Student: What surface of the target, a YunG family protein from Bacillales, does this nanobody cover? Here are the sequences, each numbered sequentially rather than by an antibody scheme.

Target: MNNINHEKILKALFEAWSIESSSKWTVSNPASGQCGVTAIVIQEIFGGEIVRTKISDGAWHYYNEIHHRRYDFTESQFDVAPQYEDIRSTREEAFSDTNLDQYTYLIKSFKNALGMV

Starting binder: QVQLVESGGALVQPGGSLRLSCAASGFTSSILLARWYRQAPGKEREWVAGMIFSIDIASYEDSVKGRFTISRDDARNTVYLQMNSLKPEDTAVYYCNVYAVEHYWGQGTQVTVSS

Modelled complex:
């Protein structure tokens, strides 16, 4: 079993997220609007699948499945955790939630926060 | 077991000060985000202050800016809200929220500002 370090990844994400990775970023909710761009960046670096579930406002919420384990690195944006359905998704579908500038910013800032540069 | 306990709420005169504490115990994960909320009778809970621990940045709701300060003591695993120049409008139950892999809430501490 290949275990990823959930806490280290979360810490690096809280450091990396900014208004540059989502227009909804705030100090009170840094993960807001980050789910698509974060799911893509995590899959790029750690592999696995992108999965999704429908949330209460009808929008899609994107997250990761790595070695058959669910990881929602942007769960902190919700007061109540989503009902996770783990529906298989794609990078293309998750990218509809973000853009090239946000992706380019986050992958660079996250790698830097992890000490990968 | 994980616990998050607020303390420091009291009855205070207008213009007074209080310091609220939010003591975390039993956590196995690092706190990444801390927030203070308040709820006045008959009103919705509203955000007051927040802090992202990894980058040491705080933010405040406009009506408390310059009067309230969020801070932390990592050695004691405790979050604080220093409240100065208190007004009757600050009367509420104050709640602490932290994120450490999951969200945790305290049960609240009552602040009453009255002559």
């Amino acid at each position: 079993m290949n275990n990823i370090n959930h806490e280290k990844i979360l810490k690096a994400l809280f450091e990396a997220w900014s208004i540059e990775s989502s227009s909804k970023w705030t100090v009170s909710n840094p993960a807001s609007g980050q789910c698509g761009v974060t799911a893509i960046v995590i899959q790029e670096i750690f592999g696995g699948e992108i999965v999704r579930t429908k949330i209460s406002d009808g929008a899609w919420h994107y997250y990761n499945e790595i070695h058959h384990r669910r990881y929602d690195f942007t769960e902190s944006q919700f007061d109540v955790a989503p009902q996770y359905e783990d529906i298989r998704s794609t990078r293309e579908e998750a990218f509809s939630d973000t853009n090239l500038d946000q992706y380019t910013y986050l992958i660079k800032s996250f790698k830097n926060a992890l000490g990968m540069v | 077991q994980v616990q998050l306990v607020e303390s420091g709420g009291a009855l205070v005169q207008p213009g007074g000060s209080l310091r609220l504490s939010c003591a975390a115990s039993g956590f196995t994960s690092s706190i990444l985000l801390a927030r203070w909320y308040r709820q006045a009778p008959g009103k919705e809970r509203e955000w007051v202050a927040g802090m992202i621990f990894s980058i040491d940045i705080a933010s405040y709701e406009d009506s408390v800016k310059g009067r309230f300060t969020i801070s932390r003591d990592d050695a004691r695993n405790t979050v604080y809200l220093q409240m100065n120049s208190l007004k009757p409008e600050d009367t509420a139950v104050y709640y602490c929220n932290v994120y450490a892999v999951e969200h945790y809430w305290g049960q609240g501490t009552q602040v009453t500002v009255s002559s």

Tutor: It covers a helical stretch bearing target H6, E7, L10, K11, F14 and E15, a loop running from W25 to P30, and a patch around E75, S76 and F78. All structures and binding outcomes here are predictions, with no measurements behind them.

Student: Our template is the best design so far, initially the starting binder. Are binder replacements L32->V, G50->Y and Y99->E together a help, a hindrance or neither?

Tutor: A large predicted hindrance, leaving no reliable pose. In the template, L32 in CDR1 lies against target L10, K11 and F14, and Y99 in CDR3 against F14 and S76. Putting a charge beside F14 or bulk at CDR2 position 50 could hurt, but the effects can't be separated.

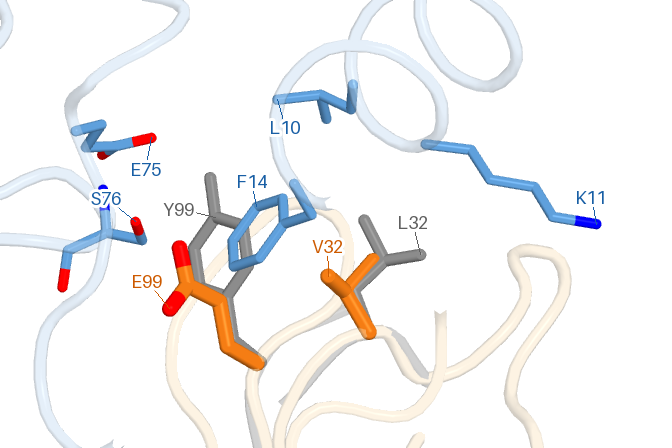
Binder Y99->E and L32->V laid onto the template's pose near target L10, K11, F14 and S76, with old side chains gray, new ones orange and target residues blue. These views use one predicted model apiece and draw its polar contacts as dashes; the text goes by what most predictions agree on, which may be fewer bonds.

Student: Does S54->P, in CDR2, make it bind better?

Tutor: Yes, predicted binding goes up. Serine touches target E15 and hydrogen-bonds to its backbone. Proline gives up that bond but rests against K11, F14 and E15, so its nonpolar ring may suit this helix face better. This becomes the template.

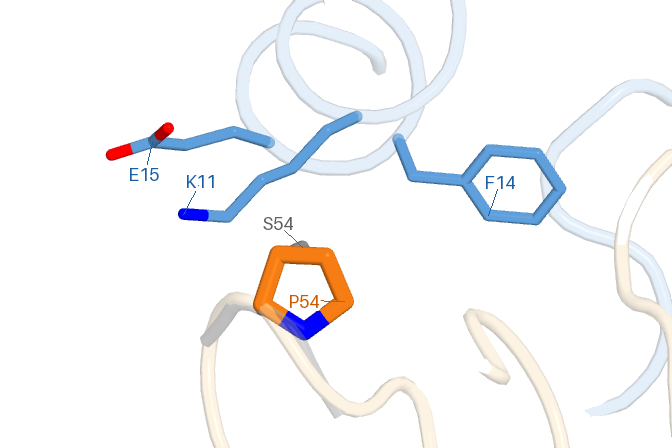
Binder S54->P beside target K11, F14 and E15.

Student: How would you classify L32->I with R35->A and I52->A?

Tutor: Strongly affinity-reducing in the prediction, with no dependable pose. Binder R35 normally hydrogen-bonds to the backbone of target S28, while I52 nestles among F14, W25, V27 and P30. Alanines probably can't reach those partners, though the change at 32 may contribute.

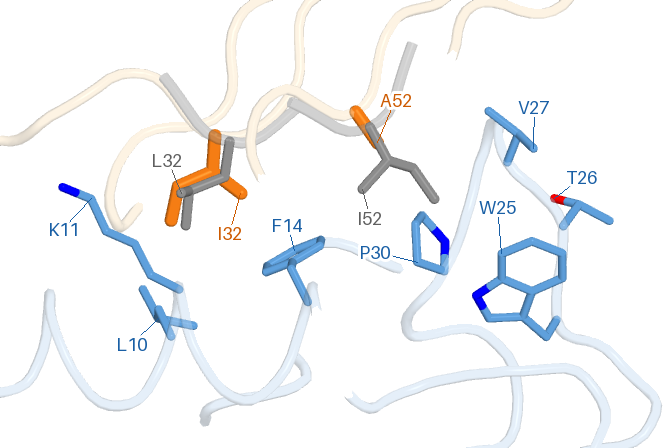
Binder L32->I and I52->A near target L10, F14, W25, V27 and P30.

Student: Does P54->T weaken or strengthen the association?

Tutor: It is predicted to weaken it. Threonine keeps proline's contacts with target K11, F14 and E15, and even adds backbone hydrogen bonds to F14 and E15. The contacts don't explain the drop; perhaps proline's rigidity helps shape the loop.

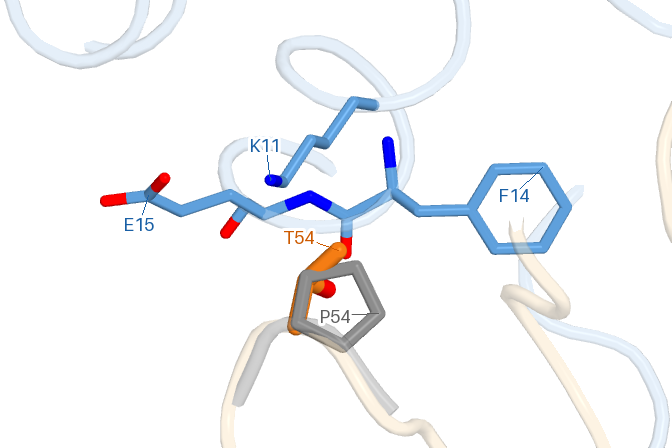
Binder P54->T beside target K11, F14 and E15.

Student: Should L32->I, G50->N and Y99->F count as a gain of binding?

Tutor: No, a large computed loss, with no trustworthy pose. Phenylalanine lacks the hydroxyl with which binder Y99 now hydrogen-bonds to target E75. Isoleucine reshapes the contact with the helix, and asparagine adds a side chain near target V27. Any of these could be responsible.

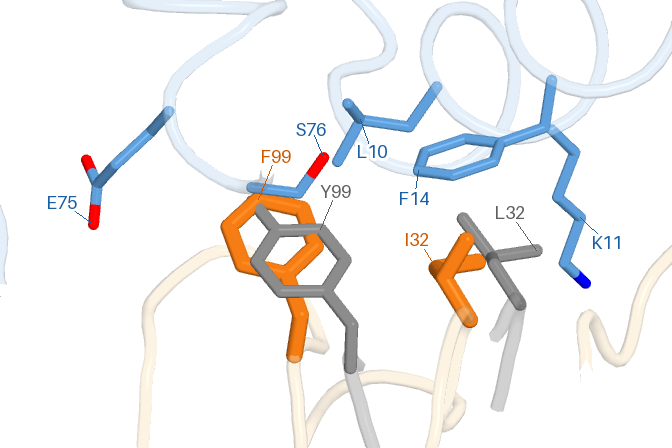
Binder Y99->F and L32->I near target L10, F14, E75 and S76.

Student: How do T28->S, L32->R and L33->Q in the binder's CDR1 compare with the template?

Tutor: They probably underperform it badly, and the pose becomes uncertain. Binder T28 only grazes target E7, but both leucines lean on F14, and L33 also on P30. Polar side chains plausibly suit that greasy patch poorly.

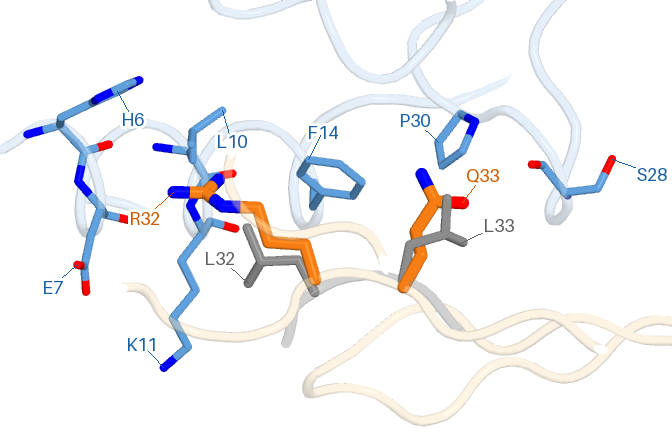
Binder L32->R and L33->Q laid onto the template's pose near target L10, K11, F14 and P30.

Student: What is your verdict on L32->D with Y99->H?

Tutor: A major hindrance to predicted binding. Histidine retains tyrosine's contacts with target F14, S76 and E75. Aspartate keeps F14 but loses L10 and K11, and brings a charge to a nonpolar spot. That makes it the likelier cause, though it isn't tested alone.

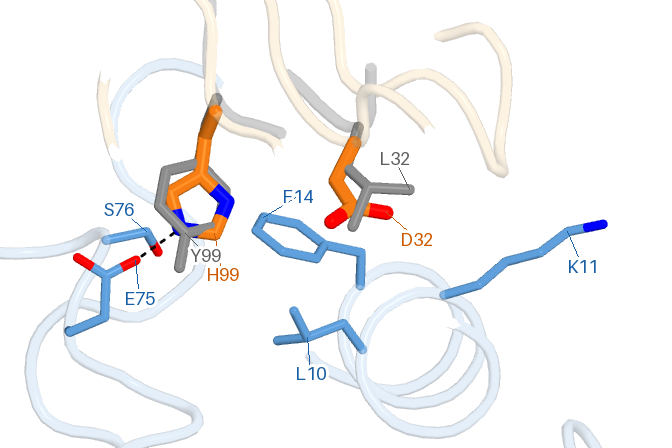
Binder Y99->H and L32->D near target L10, K11, F14, E75 and S76.

Student: Does L33->I alone improve binding?

Tutor: No, it is expected to bind far worse. Isoleucine still meets target F14 and P30, while binder R35 stops resting against target S28. That hardly explains so large a fall. Branching next to the backbone may fit poorly here.

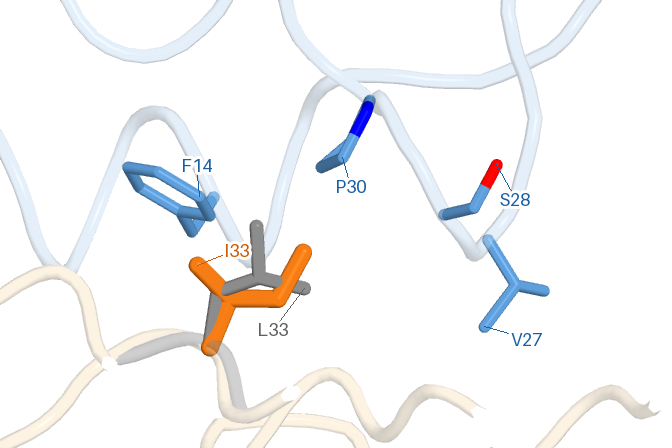
Binder L33->I near target F14, S28 and P30.

Student: Is S29->H with I55->T affinity-enhancing, affinity-reducing or neutral?

Tutor: Affinity-enhancing, as modelled. Histidine in CDR1 keeps serine's hydrogen bond to target E7 and also lies against that residue. Threonine in CDR2 touches E15 as isoleucine does, and may be a better neighbour for an acid. Either could account for the gain, which comes despite binder Y99 losing its bond to E75. Both enter the template.

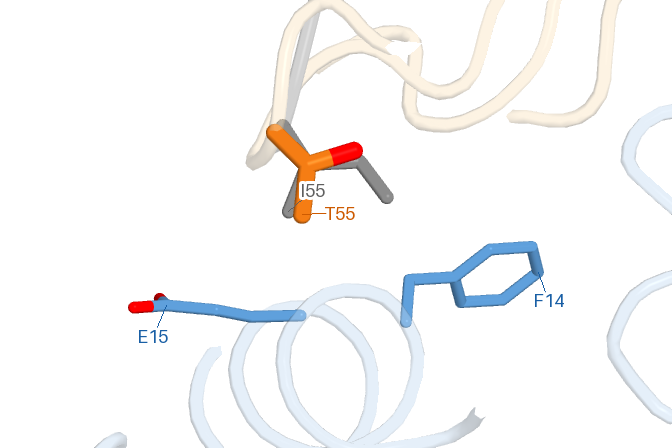
Binder I55->T near target F14 and E15.

Student: Do L32->F, L33->F and I52->N strengthen or weaken the association?

Tutor: They weaken it greatly in the prediction, and no convincing pose emerges. All three original side chains converge on target F14. The added rings might crowd it, or asparagine might be too polar for the site beside W25, V27 and P30.

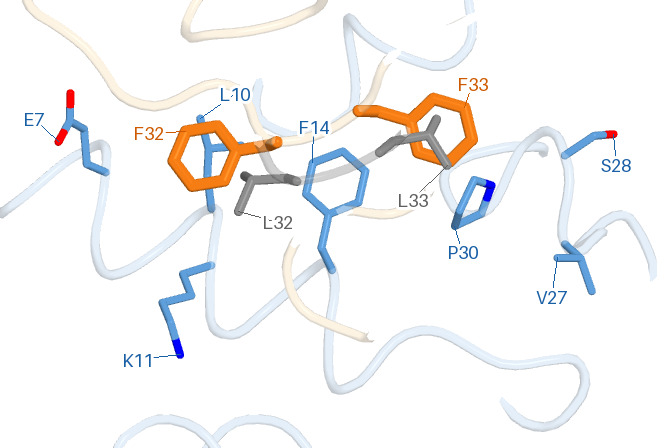
Binder L33->F and L32->F near target L10, F14, V27 and P30.

Student: Is I57->R with A58->T a gain-of-binding variant?

Tutor: No, predicted binding is about level. Both original CDR2 residues merely brush target V27. Arginine reaches W25, while threonine stays marginal, suggesting that this rim is tolerant. The template stands.

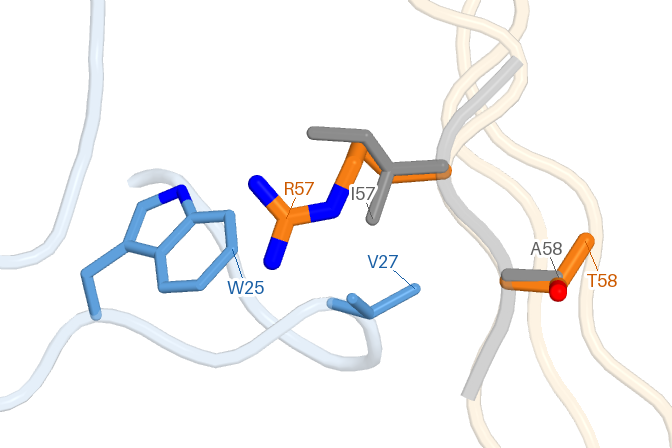
Binder I57->R and A58->T near target W25 and V27.

Student: How does the variant with L33->F, S59->A and Y99->L measure up?

Tutor: It probably falls far short of the template. Phenylalanine adds target V27 and S28 to leucine's contacts, A59 still touches V27, and L99 still meets F14 and S76. Binder V101 gains contact with target E7, while binder S30 loses a hydrogen bond to it. Nothing there clearly explains the decline, although losing the ring at 99 might matter.

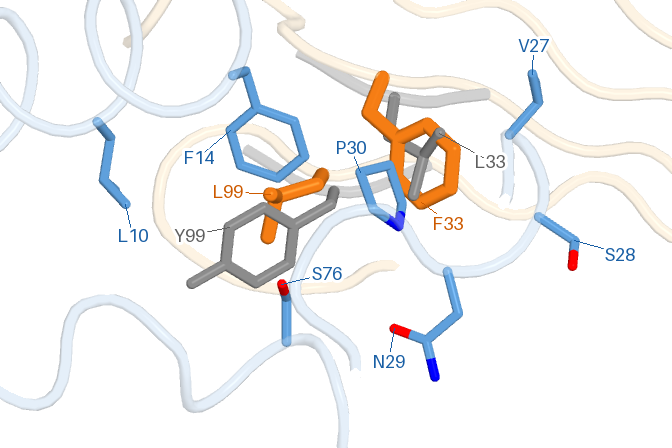
Binder L33->F and Y99->L near target F14, V27, S28, P30 and S76.

Student: Are L33->W, A58->T and V101->M a help, a hindrance or neither?

Tutor: A predicted help. Tryptophan keeps target F14 and P30, extends to S28, N29 and S76, and hydrogen-bonds to the backbone of V27, which leucine's side chain cannot do. In CDR3, methionine settles against H6, E7 and L10, where valine makes little contact. Binder Y99 regains its bond to E75, though binder S30 loses one to E7. T58 remains peripheral, so W33 and M101 look the likelier contributors, but neither is isolated. All three join the template.

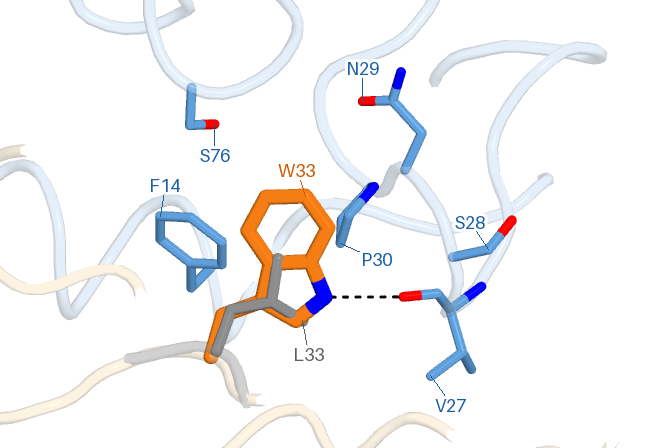
Binder L33->W among target F14, V27, S28, N29, P30 and S76.

Student: Does R35->Y, in CDR1, make it bind better?

Tutor: No, computed binding drops. Tyrosine keeps arginine's contacts with target S28, adding contact and a backbone hydrogen bond with V27, and binder H103 gains a bond to the F78 backbone. But binder W33 loses its own V27 bond and its hold on S28 and N29. The two rings may compete for the same loop.

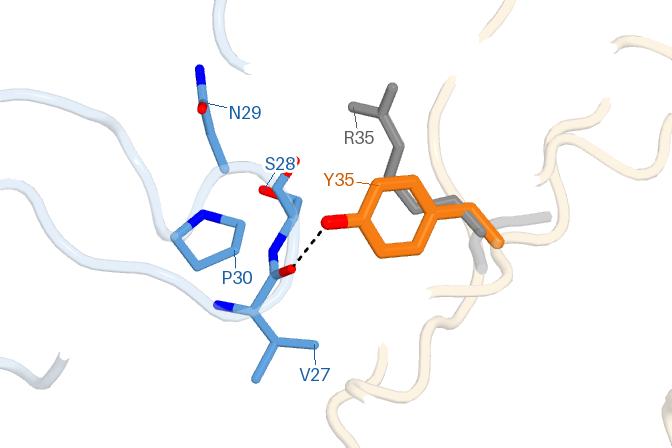
Binder R35->Y beside target V27, S28, N29 and P30.

Student: How would you classify binder S30->G, P54->K and M101->W?

Tutor: Affinity-reducing, by prediction. Glycine preserves the backbone hydrogen bond to target E7. Lysine loses F14 and sits near target K11, where like charges may repel. Tryptophan hydrogen-bonds to H6 but gives up L10. Binder H29 and I52 also lose packing against E7 and V27, respectively, so the cost may be shared.

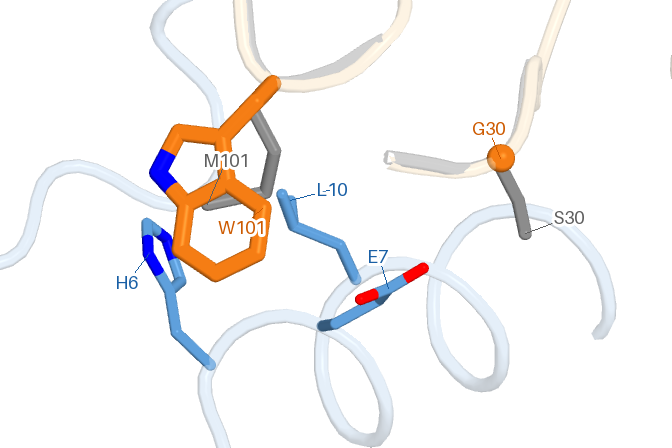
Binder M101->W and S30->G near target H6, E7 and L10.

Student: Does L32->V with H103->F weaken or strengthen the association?

Tutor: Neither, as far as the prediction shows. Valine holds target K11 and F14 but not L10, which binder M101 also loses and Y99 picks up, while dropping its E75 bond. Phenylalanine in CDR3 still rests on S76, without histidine's backbone hydrogen bond. This suggests valine need not be the culprit in the first variant. The template is unchanged.

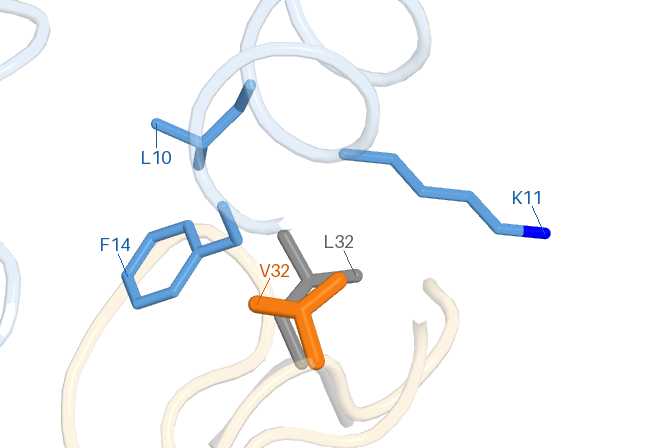
Binder L32->V beside target L10, K11 and F14.

Student: Which design is best overall?

Tutor: The one carrying S29->H, L33->W, S54->P, I55->T, A58->T and V101->M. It is predicted to bind far better than the start, with a confidently modelled interface.

Final binder: QVQLVESGGALVQPGGSLRLSCAASGFTHSILWARWYRQAPGKEREWVAGMIFPTDITSYEDSVKGRFTISRDDARNTVYLQMNSLKPEDTAVYYCNVYAMEHYWGQGTQVTVSS

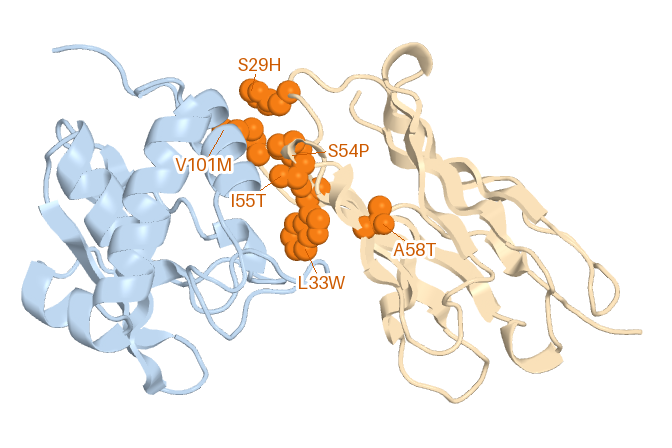
The final complex, with the target pale blue, the binder pale orange and side chains that differ from the start as orange spheres.

Student: So what does this target want from a binder?

Tutor: The predictions favor a largely nonpolar cluster around target F14, built from binder L32, W33, I52, P54 and Y99. Position 32 seems to want an aliphatic side chain, with valine tolerated in one combination. Shape appears to matter at 33, where tryptophan spans F14 and the target loop but isoleucine fares badly. Proline beats serine and threonine at 54.

Around that core, they favor R35 on the target S28 backbone, H29 against E7, T55 beside E15 and M101 along H6, E7 and L10. Binder positions 57, 58 and 103 look more forgiving.

They disfavor tyrosine at 35 alongside W33. On the weaker evidence of combined replacements, they also discourage charge at 32, lysine at 54, small or polar residues at 52, and replacing G50 or Y99. Extra hydrogen bonds alone don't guarantee better predicted binding.